# Mutating an antibody Fv against an archaeal DUF3227 protein

The target is a DUF3227 domain-containing protein from a Candidatus Bathyarchaeota archaeon.

Target sequence: MSISTAALSFDSLVEAAVREAITRTLGEDVWKAIGFYFDPKQAASNPEAFSSILDKMFGSGSRVLQKLITEALLKKVGSLAVVDKQGRSFFDWIQIAKAKFSSNLNNLTQKVH

Starting heavy (HC) and light (LC) chains, each numbered sequentially: VH: QVQLVQSGAEVKKPGSSVKVSCKASGYTLDITRNHWVRQAPGQGLEWMGWINPMIPLKQYNEKFKGRVTITADKSTSTAYMELSSLRSEDTAVYYCARDDGDDDYWGQGTTVTVSS VL: DIQMTQSPSSLSASVGDRVTITCKASQNIYNYVAWYQQKPGKAPKSLISSDNKLASGVPSRFSGSGSGTDFTLTISSLQPEDFATYFCQQVGVTQYTFGQGTKVEIK

Folding the sequences together gives this model.
Amino acid sequence: MSISTAALSFDSLVEAAVREAITRTLGEDVWKAIGFYFDPKQAASNPEAFSSILDKMFGSGSRVLQKLITEALLKKVGSLAVVDKQGRSFFDWIQIAKAKFSSNLNNLTQKVH
Amino acid sequence: QVQLVQSGAEVKKPGSSVKVSCKASGYTLDITRNHWVRQAPGQGLEWMGWINPMIPLKQYNEKFKGRVTITADKSTSTAYMELSSLRSEDTAVYYCARDDGDDDYWGQGTTVTVSS
Amino acid sequence: DIQMTQSPSSLSASVGDRVTITCKASQNIYNYVAWYQQKPGKAPKSLISSDNKLASGVPSRFSGSGSGTDFTLTISSLQPEDFATYFCQQVGVTQYTFGQGTKVEIK
């Protein structure tokens, strides 16, 4: 049995994490409105540009959103890493989550074969 | 240097509306959100809502939903808060504040008195 | 809405004292709390932003700590200019509620 690739793609997990963070902090109406201004999948493809967009949109609220996006994403990829005050950038956290996601796929592929 | 200058004190009757202005002056155009906060006499602070005029997006405190309208005019760098159906408990100092990510800037406050 | 409960509501202290003000959230807000100072007749001034970050120009005697529901503002050695009212605010989830304030007075 195959699992939907849309449900397993890293970009879709990033979009889900962004949606979760925004809806929890700002509500569904804000989530629906931001689609006119940026693509949430940009957090995966260009995390530095995405963090800059959030800074412009939300000021100090951007740091809260970036942390919540990171925490939601780490949970979705099954990482036990804890977001702390070590100063890792949003880019670094996206790469950490991506590495865990890729490792999970490799392990699943090896078990099937 | 950013300064926020608010409109002057107002005395209003119950049931009327008030519109407070908050004009930014100075160099920076990177202010992201403009917040409105009020303080009743001898009381604490109460968040009313925010607007980002550049996007634009806005959000209200649900306590005031239906009575508060927050707007902005980018050409004059001025934000506005209008509160309708005024009650005596709306008597307060109303502050605007801008959040640029690193610092916040507050207006001097606008006293609104609601009395018959 | 998330309720923010400050304690104490007031306190008396002397210059040089260590002062601790606490704020309790009605639900988990991680570390997304801000702290403000307000002097009579003046607008509030930011002291601590979210992530326990000192605002520009704020002396290092001010610090914030805590996570989850319990938060603390500490003034390590109280100075004459620190007699004021202090507020916490939750800044993580919309409806950004303030605590009721803590007045710090001269003993």
């Amino acid at each position: 049995m195959s699992i939907s690739t849309a449900a397993l793609s890293f970009d879709s997990l990033v979009e889900a994490a962004v949606r979760e963070a925004i809806t929890r902090t700002l509500g569904e109406d804000v989530w629906k409105a931001i689609g006119f201004y940026f693509d949430p999948k940009q957090a995966a493809s260009n995390p530095e540009a995405f963090s800059s967009i959030l800074d412009k949109m939300f000021g100090s609220g951007s740091r809260v959103l970036q942390k919540l996006i990171t925490e939601a994403l780490l949970k979705k990829v099954g990482s036990l890493a804890v977001v702390d005050k070590q100063g890792r950038s949003f880019f670094d956290w996206i790469q950490i989550a991506k590495a865990k996601f890729s490792s999970n796929l490799n392990n699943l592929t090896q078990k099937v074969h | 240097q950013v300064q926020l200058v608010q409109s002057g004190a107002e005395v209003k009757k119950p049931g009327s509306s008030v519109k407070v202005s908050c004009k930014a002056s100075g160099y920076t155009l990177d202010i992201t959100r403009n917040h409105w906060v009020r303080q009743a006499p001898g009381q604490g602070l109460e968040w009313m809502g925010w607007i980002n005029p550049m996007i634009p997006l806005k959000q209200y405190n649900e306590k005031f939903k239906g009575r508060v309208t927050i707007t902005a005019d980018k050409s004059t760098s001025t934000a506005y808060m209008e509160l309708s159906s005024l009650r005596s408990e709306d008597t307060a100092v109303y502050y605007c504040a801008r959040d640029d990510g690193d610092d916040d800037y507050w207006g001097q406050g606008t006293t609104v008195t609601v009395s018959s | 809405d998330i309720q923010m409960t400050q304690s104490p509501s007031s306190l008396s202290a002397s210059v040089g004292d260590r002062v601790t003000i606490t704020c309790k959230a009605s639900q988990n807000i991680y570390n997304y709390v801000a702290w403000y100072q307000q002097k009579p007749g003046k607008a509030p001034k930011s002291l601590i932003s979210s992530d326990n970050k000192l605002a520009s120009g704020v002396p290092s005697r001010f610090s914030g700590s805590g996570s989850g529901t319990d938060f603390t503002l500490t003034i390590s050695s109280l100075q004459p200019e620190d007699f004021a009212t202090y507020f916490c605010q939750q800044v993580g989830v919309t409806q950004y509620t303030f605590g009721q304030g803590t007045k710090v007075e001269i003993k």

Every structure and outcome here is a model's prediction, and nothing was measured.

## Step 1: HC D99G + LC N52S

HC D99, in CDR-H3, lies against the target's G59 and S60 and hydrogen-bonds to S60's side chain and backbone. LC N52 only grazes target K85.

With these mutations, the target is predicted to find the binder a much looser partner. The model cannot place the variant reliably. Losing the aspartate's hydrogen bonds is the likelier cause, and we keep the starting design.

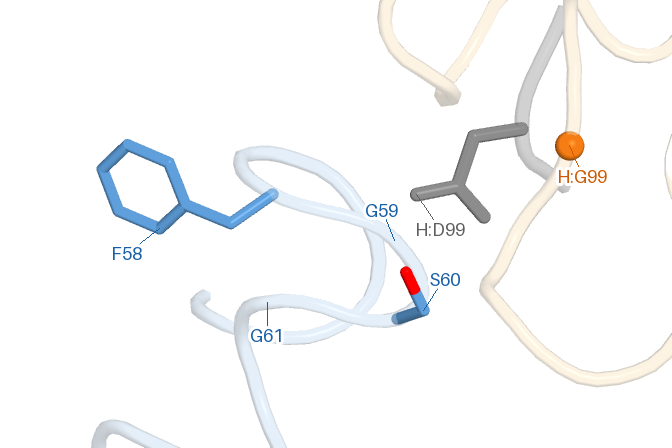
HC D99G, laid onto the earlier pose near target F58 to G61, with the old side chain gray, the new one orange and target residues blue. In every panel, a dashed line is a polar contact in that particular model; the text goes by what most predictions agree on, which may be fewer bonds.

## Step 2: HC N52F + HC I55V + LC N52E

In CDR-H2, HC N52 hydrogen-bonds to the backbone of target K56 and M57. HC I55 rests on target Y37 and M57, its backbone bonding to Y37. LC N52 is peripheral.

Given this trio, the model expects greatly diminished binding and finds no dependable pose. Phenylalanine cannot supply the amide's hydrogen bonds, which may be part of the trouble.

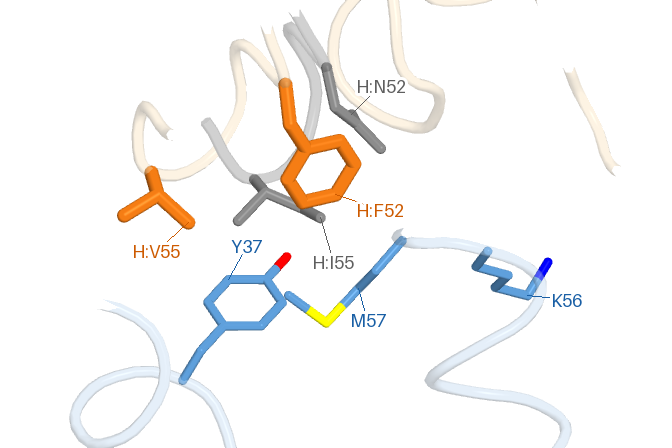
HC N52F + HC I55V beside target Y37, K56 and M57.

## Step 3: LC G92R + LC T94F

Both sit in CDR-L3. LC G92 brushes target T25 and V64, while LC T94 leans on target T25 and L26 and shares a backbone hydrogen bond with T25.

Introducing the pair sharply lowers predicted affinity. The docking is too uncertain to read, but two bulky side chains may crowd a loop lying this close to the target.

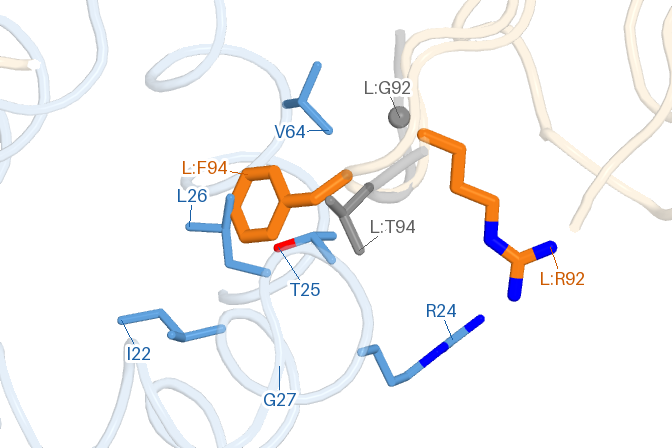
LC G92R + LC T94F, laid onto the earlier pose near target T25, L26 and V64.

## Step 4: HC T32L + HC I55L

HC T32, in CDR-H1, touches target K56 and G59 and hydrogen-bonds to G59's backbone. HC I55 covers target Y37 and M57.

The target is expected to find this variant a far looser partner, and no trustworthy pose emerges. Both mutations replace a beta-branched residue with leucine, so altered shape could be responsible. The starting design remains the best design so far.

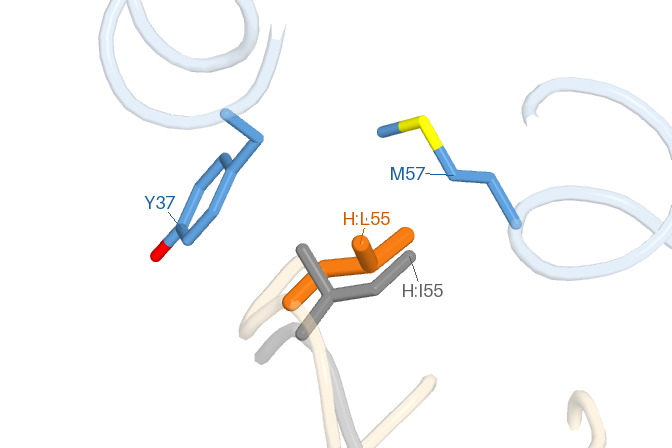
HC I55L, laid onto the earlier pose beside target Y37 and M57.

## Step 5: HC L57R + HC G101R

HC L57 rests against target F58. HC G101, in CDR-H3, hydrogen-bonds through its backbone to target R63.

Given two arginines, the model expects improved binding, and both are carried forward. HC R101 forms a salt bridge with target D55, despite the like-charged R63 nearby. HC R57 reaches target V30 and bonds to L26's backbone.

The pose shifts, bringing HC M54 onto target Y37 and M57, while HC W50 leaves F58 and the hydrogen bonds from HC T32 to G59 and HC N52 to K56 disappear. The salt bridge plausibly helps, though neither mutation is tested alone.

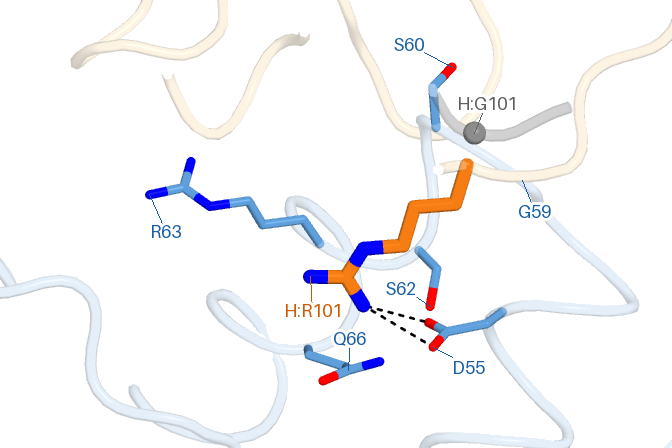
HC G101R among target D55, G59, S60 and R63.

## Step 6: LC Y32F + LC Y96G

LC Y32, in CDR-L1, lies across target R63, V64 and K67. LC Y96 hydrogen-bonds to target S60 and the backbone of G61.

Introducing these mutations raises predicted affinity, giving a new best design so far. LC F32 keeps the same neighbors, suggesting that the ring is sufficient. LC G96 makes no lasting contact, and HC D99 sits less snugly against S60. The contacts do not explain the gain.

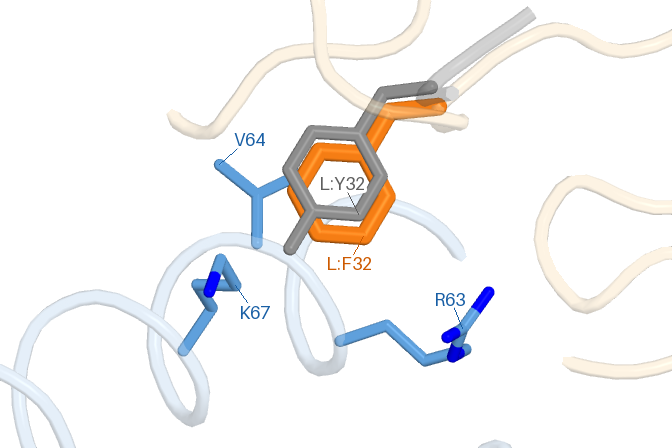
LC Y32F against target R63, V64 and K67.

## Step 7: HC T32H + HC R101E

HC T32 now hydrogen-bonds to the backbone of target K56, and HC R101 pairs with target D55.

The target is predicted to find this version a looser partner. HC H32 touches K56 without the hydrogen bond, and HC M54 loses its packing against target Y37 and M57. HC E101 puts an acid against D55, probably turning attraction into repulsion.

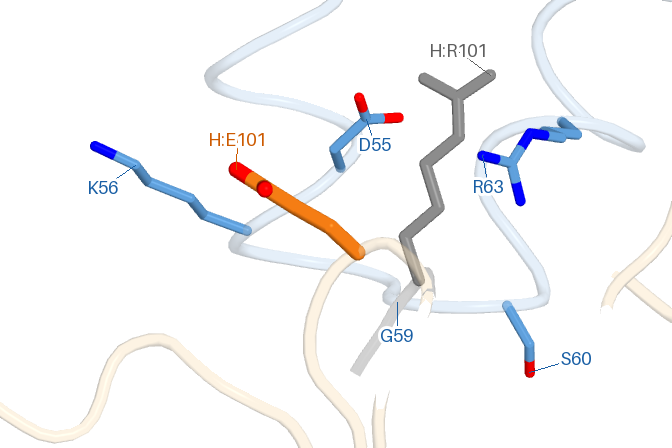
HC R101E near target D55, K56 and R63.

## Step 8: HC D99S + LC G92V

HC D99 still hydrogen-bonds to target S60, while LC G92 skims target G61 and V64.

Given this pair, the model expects severely diminished binding and cannot settle on a pose. Serine may be too short to replace the aspartate, and valine may not fit where glycine did.

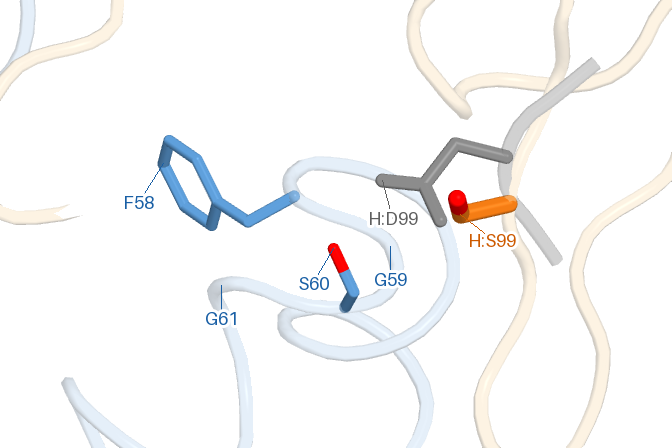
HC D99S beside target F58 to G61.

## Step 9: HC R33H + LC N31S

HC R33, in CDR-H1, lies against target F58 and hydrogen-bonds to its backbone and to S60. LC N31 hardly reaches target R63.

Introducing both lowers predicted affinity. HC H33 bonds to target K56's backbone instead, and LC S31 has no stable contact. HC W50 and LC V93 meet F58, and HC R57 trades target V30 for a salt bridge with D29. These gains apparently cannot replace arginine's reach to F58 and S60.

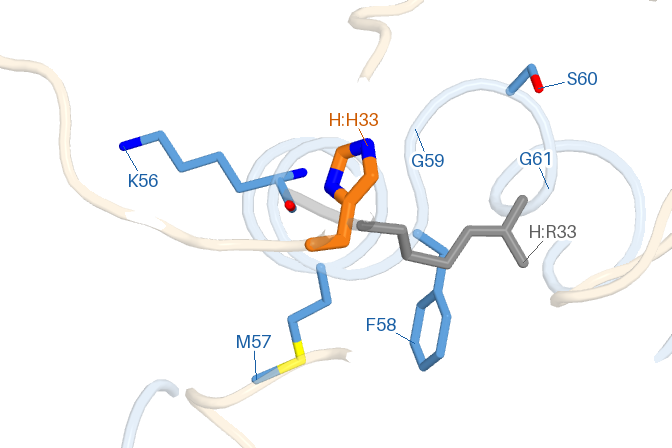
HC R33H along target K56 to G61.

## Step 10: HC I31D + HC M54L + HC R101S

HC I31 grazes target K56 and M57. HC M54 nestles against target Y37 and M57, and HC R101 bridges to target D55.

The target is expected to find this combination a looser partner. HC D31 stays marginal, HC L54 keeps Y37 but loses M57, and HC S101 touches D55 without a charge to offer. Either loss could account for the decline.

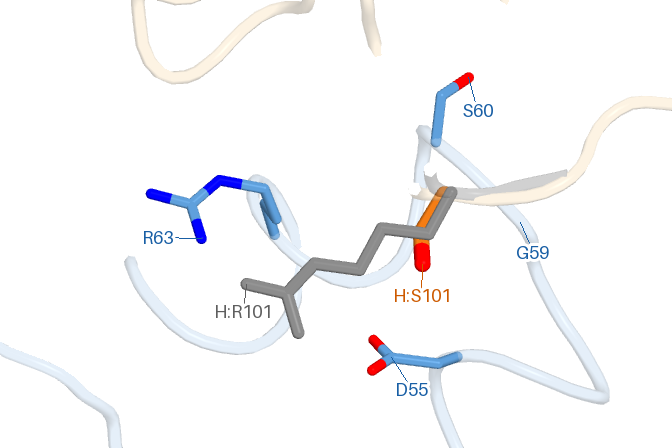
HC R101S near target D55, G59, S60 and R63.

## Step 11: HC I31D + HC N52Q + LC Y30N

HC I31 sits at the fringe of target K56 and M57, HC N52 hydrogen-bonds to M57's backbone, and LC Y30 leans on target K67.

Given these three, the model expects improved binding, and this becomes the best design so far. HC Q52 bonds to K56's backbone while lying against M57, and HC D99 closes up on target S60 again. LC N30 keeps K67, and HC D31 only brushes K56. The longer amide may fit better, but the credit cannot be divided.

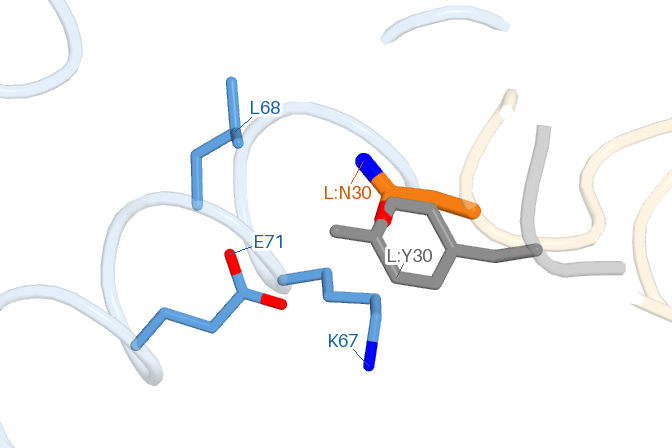
LC Y30N beside target K67, L68 and E71.

## Step 12: HC R33P + LC D51A + LC T94L

HC R33 holds target F58 and S60. LC D51, in CDR-L2, forms a salt bridge with target R63, and LC T94 touches target L26.

Introducing this set lowers predicted affinity. HC P33 meets target M57 and F58 without hydrogen bonds, while LC L94 keeps L26. LC A51 loses the salt bridge, and LC K53 now sits near the like-charged R63. The lost polar interactions are the likely cost.

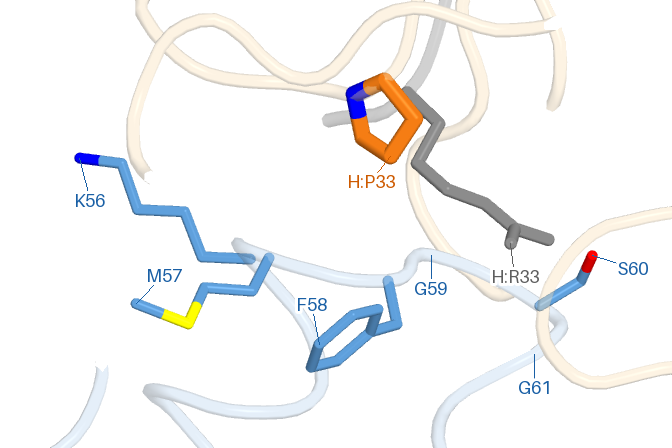
HC R33P along target K56 to G61.

## Step 13: HC D99S + LC S50T + LC V93L

HC D99 bonds to target S60, which LC S50 just reaches. LC V93 sits among target T25, L26, V64 and L65.

The target is predicted to find this variant a looser partner. The pose shifts, and LC T50 gains hydrogen bonds to target S60 and R63. However, HC S99 makes only glancing contact, HC R33 lets go of target F58 and S60, and LC L93 retains only T25. Losing the central contacts probably outweighs the new bonds.

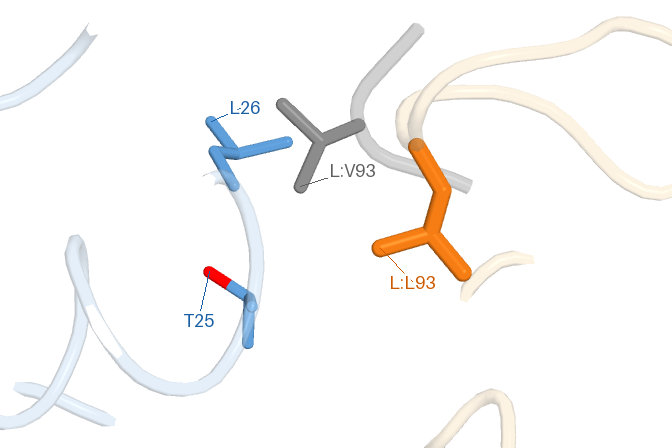
LC V93L near target T25 and L26, with the old binder laid onto the new pose.

## Step 14: HC D100T + LC V33L

Neither HC D100 nor LC V33 touches the target consistently.

Given this pair, the model expects diminished binding. HC T100 gains a backbone hydrogen bond with target S60, while LC L33 stays out of contact. The pose shifts, separating HC R33 from S60, HC M54 from target M57 and HC I55 from target F58. The original residues may help position the loops.

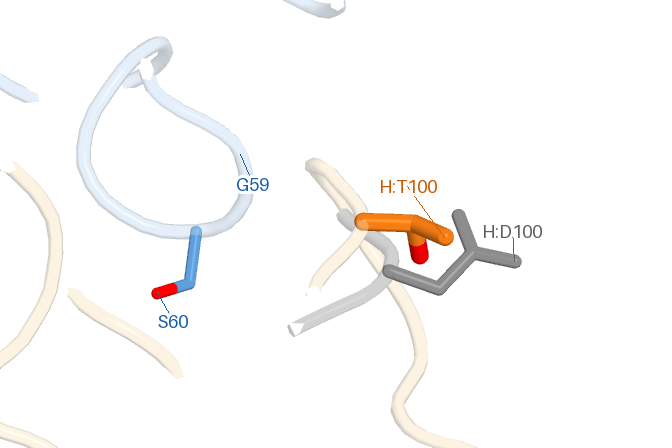
HC D100T beside target G59 and S60.

## Step 15: HC T32V + HC R57N + HC R101H

HC T32 now only skims target D55, K56 and G59, and HC R57 does likewise with target T25, L26 and V30. HC R101 lies against target D55 and R63, salt-bridged to D55.

Introducing these mutations lowers predicted affinity. HC V32 stays marginal and HC N57 settles on V30. HC H101 touches D55 and G59 without a salt bridge, and HC R33 loses its bond to target S60. Histidine, mostly neutral, is probably a poor substitute for arginine here.

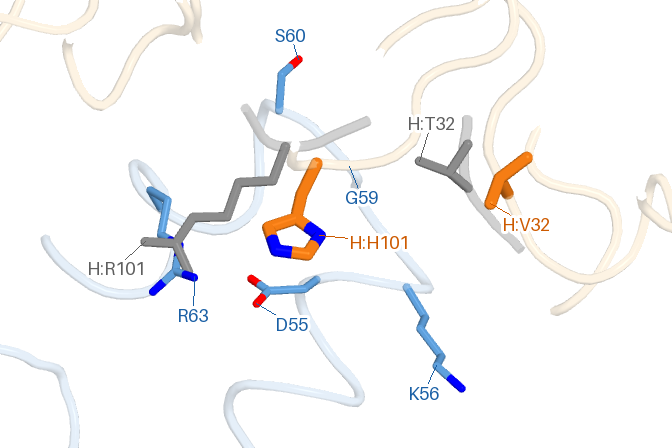
HC R101H + HC T32V near target D55, K56, G59 and R63.

## What this target wants

The best design overall comes from step 11, with a confidently modelled interface and far better predicted binding than the start. It carries HC I31D + N52Q + L57R + G101R and LC Y30N + Y32F + Y96G.

Final sequence: VH: QVQLVQSGAEVKKPGSSVKVSCKASGYTLDDTRNHWVRQAPGQGLEWMGWIQPMIPRKQYNEKFKGRVTITADKSTSTAYMELSSLRSEDTAVYYCARDDRDDDYWGQGTTVTVSS VL: DIQMTQSPSSLSASVGDRVTITCKASQNINNFVAWYQQKPGKAPKSLISSDNKLASGVPSRFSGSGSGTDFTLTISSLQPEDFATYFCQQVGVTQGTFGQGTKVEIK

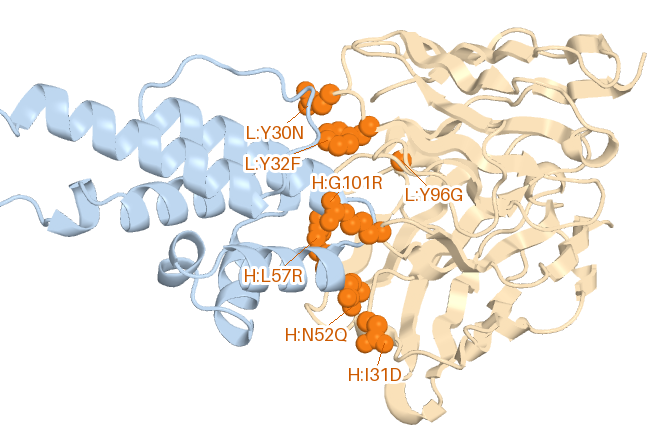
The final complex, with the target pale blue, the binder pale orange and mutated side chains as orange spheres.

The predictions favor hydrogen bonds to the target's K56 to S60 stretch, supplied by arginine at HC 33, an amide at HC 52 and aspartate at HC 99. They also favor opposite charges for target D55 and R63, from HC R101 and LC D51.

Around that polar center, the favored contacts are largely nonpolar. HC M54 and I55 cover target Y37, M57 and F58, the LC F32 ring lies over target R63, V64 and K67, and compact LC V93 fits among target T25, L26, V64 and L65.

The predictions argue against shortening HC D99, replacing HC R33 or R101, and adding bulk at LC 92 to 94. Every variant that changed HC T32 also fared worse. Since all mutations came in combinations, these preferences remain inferences.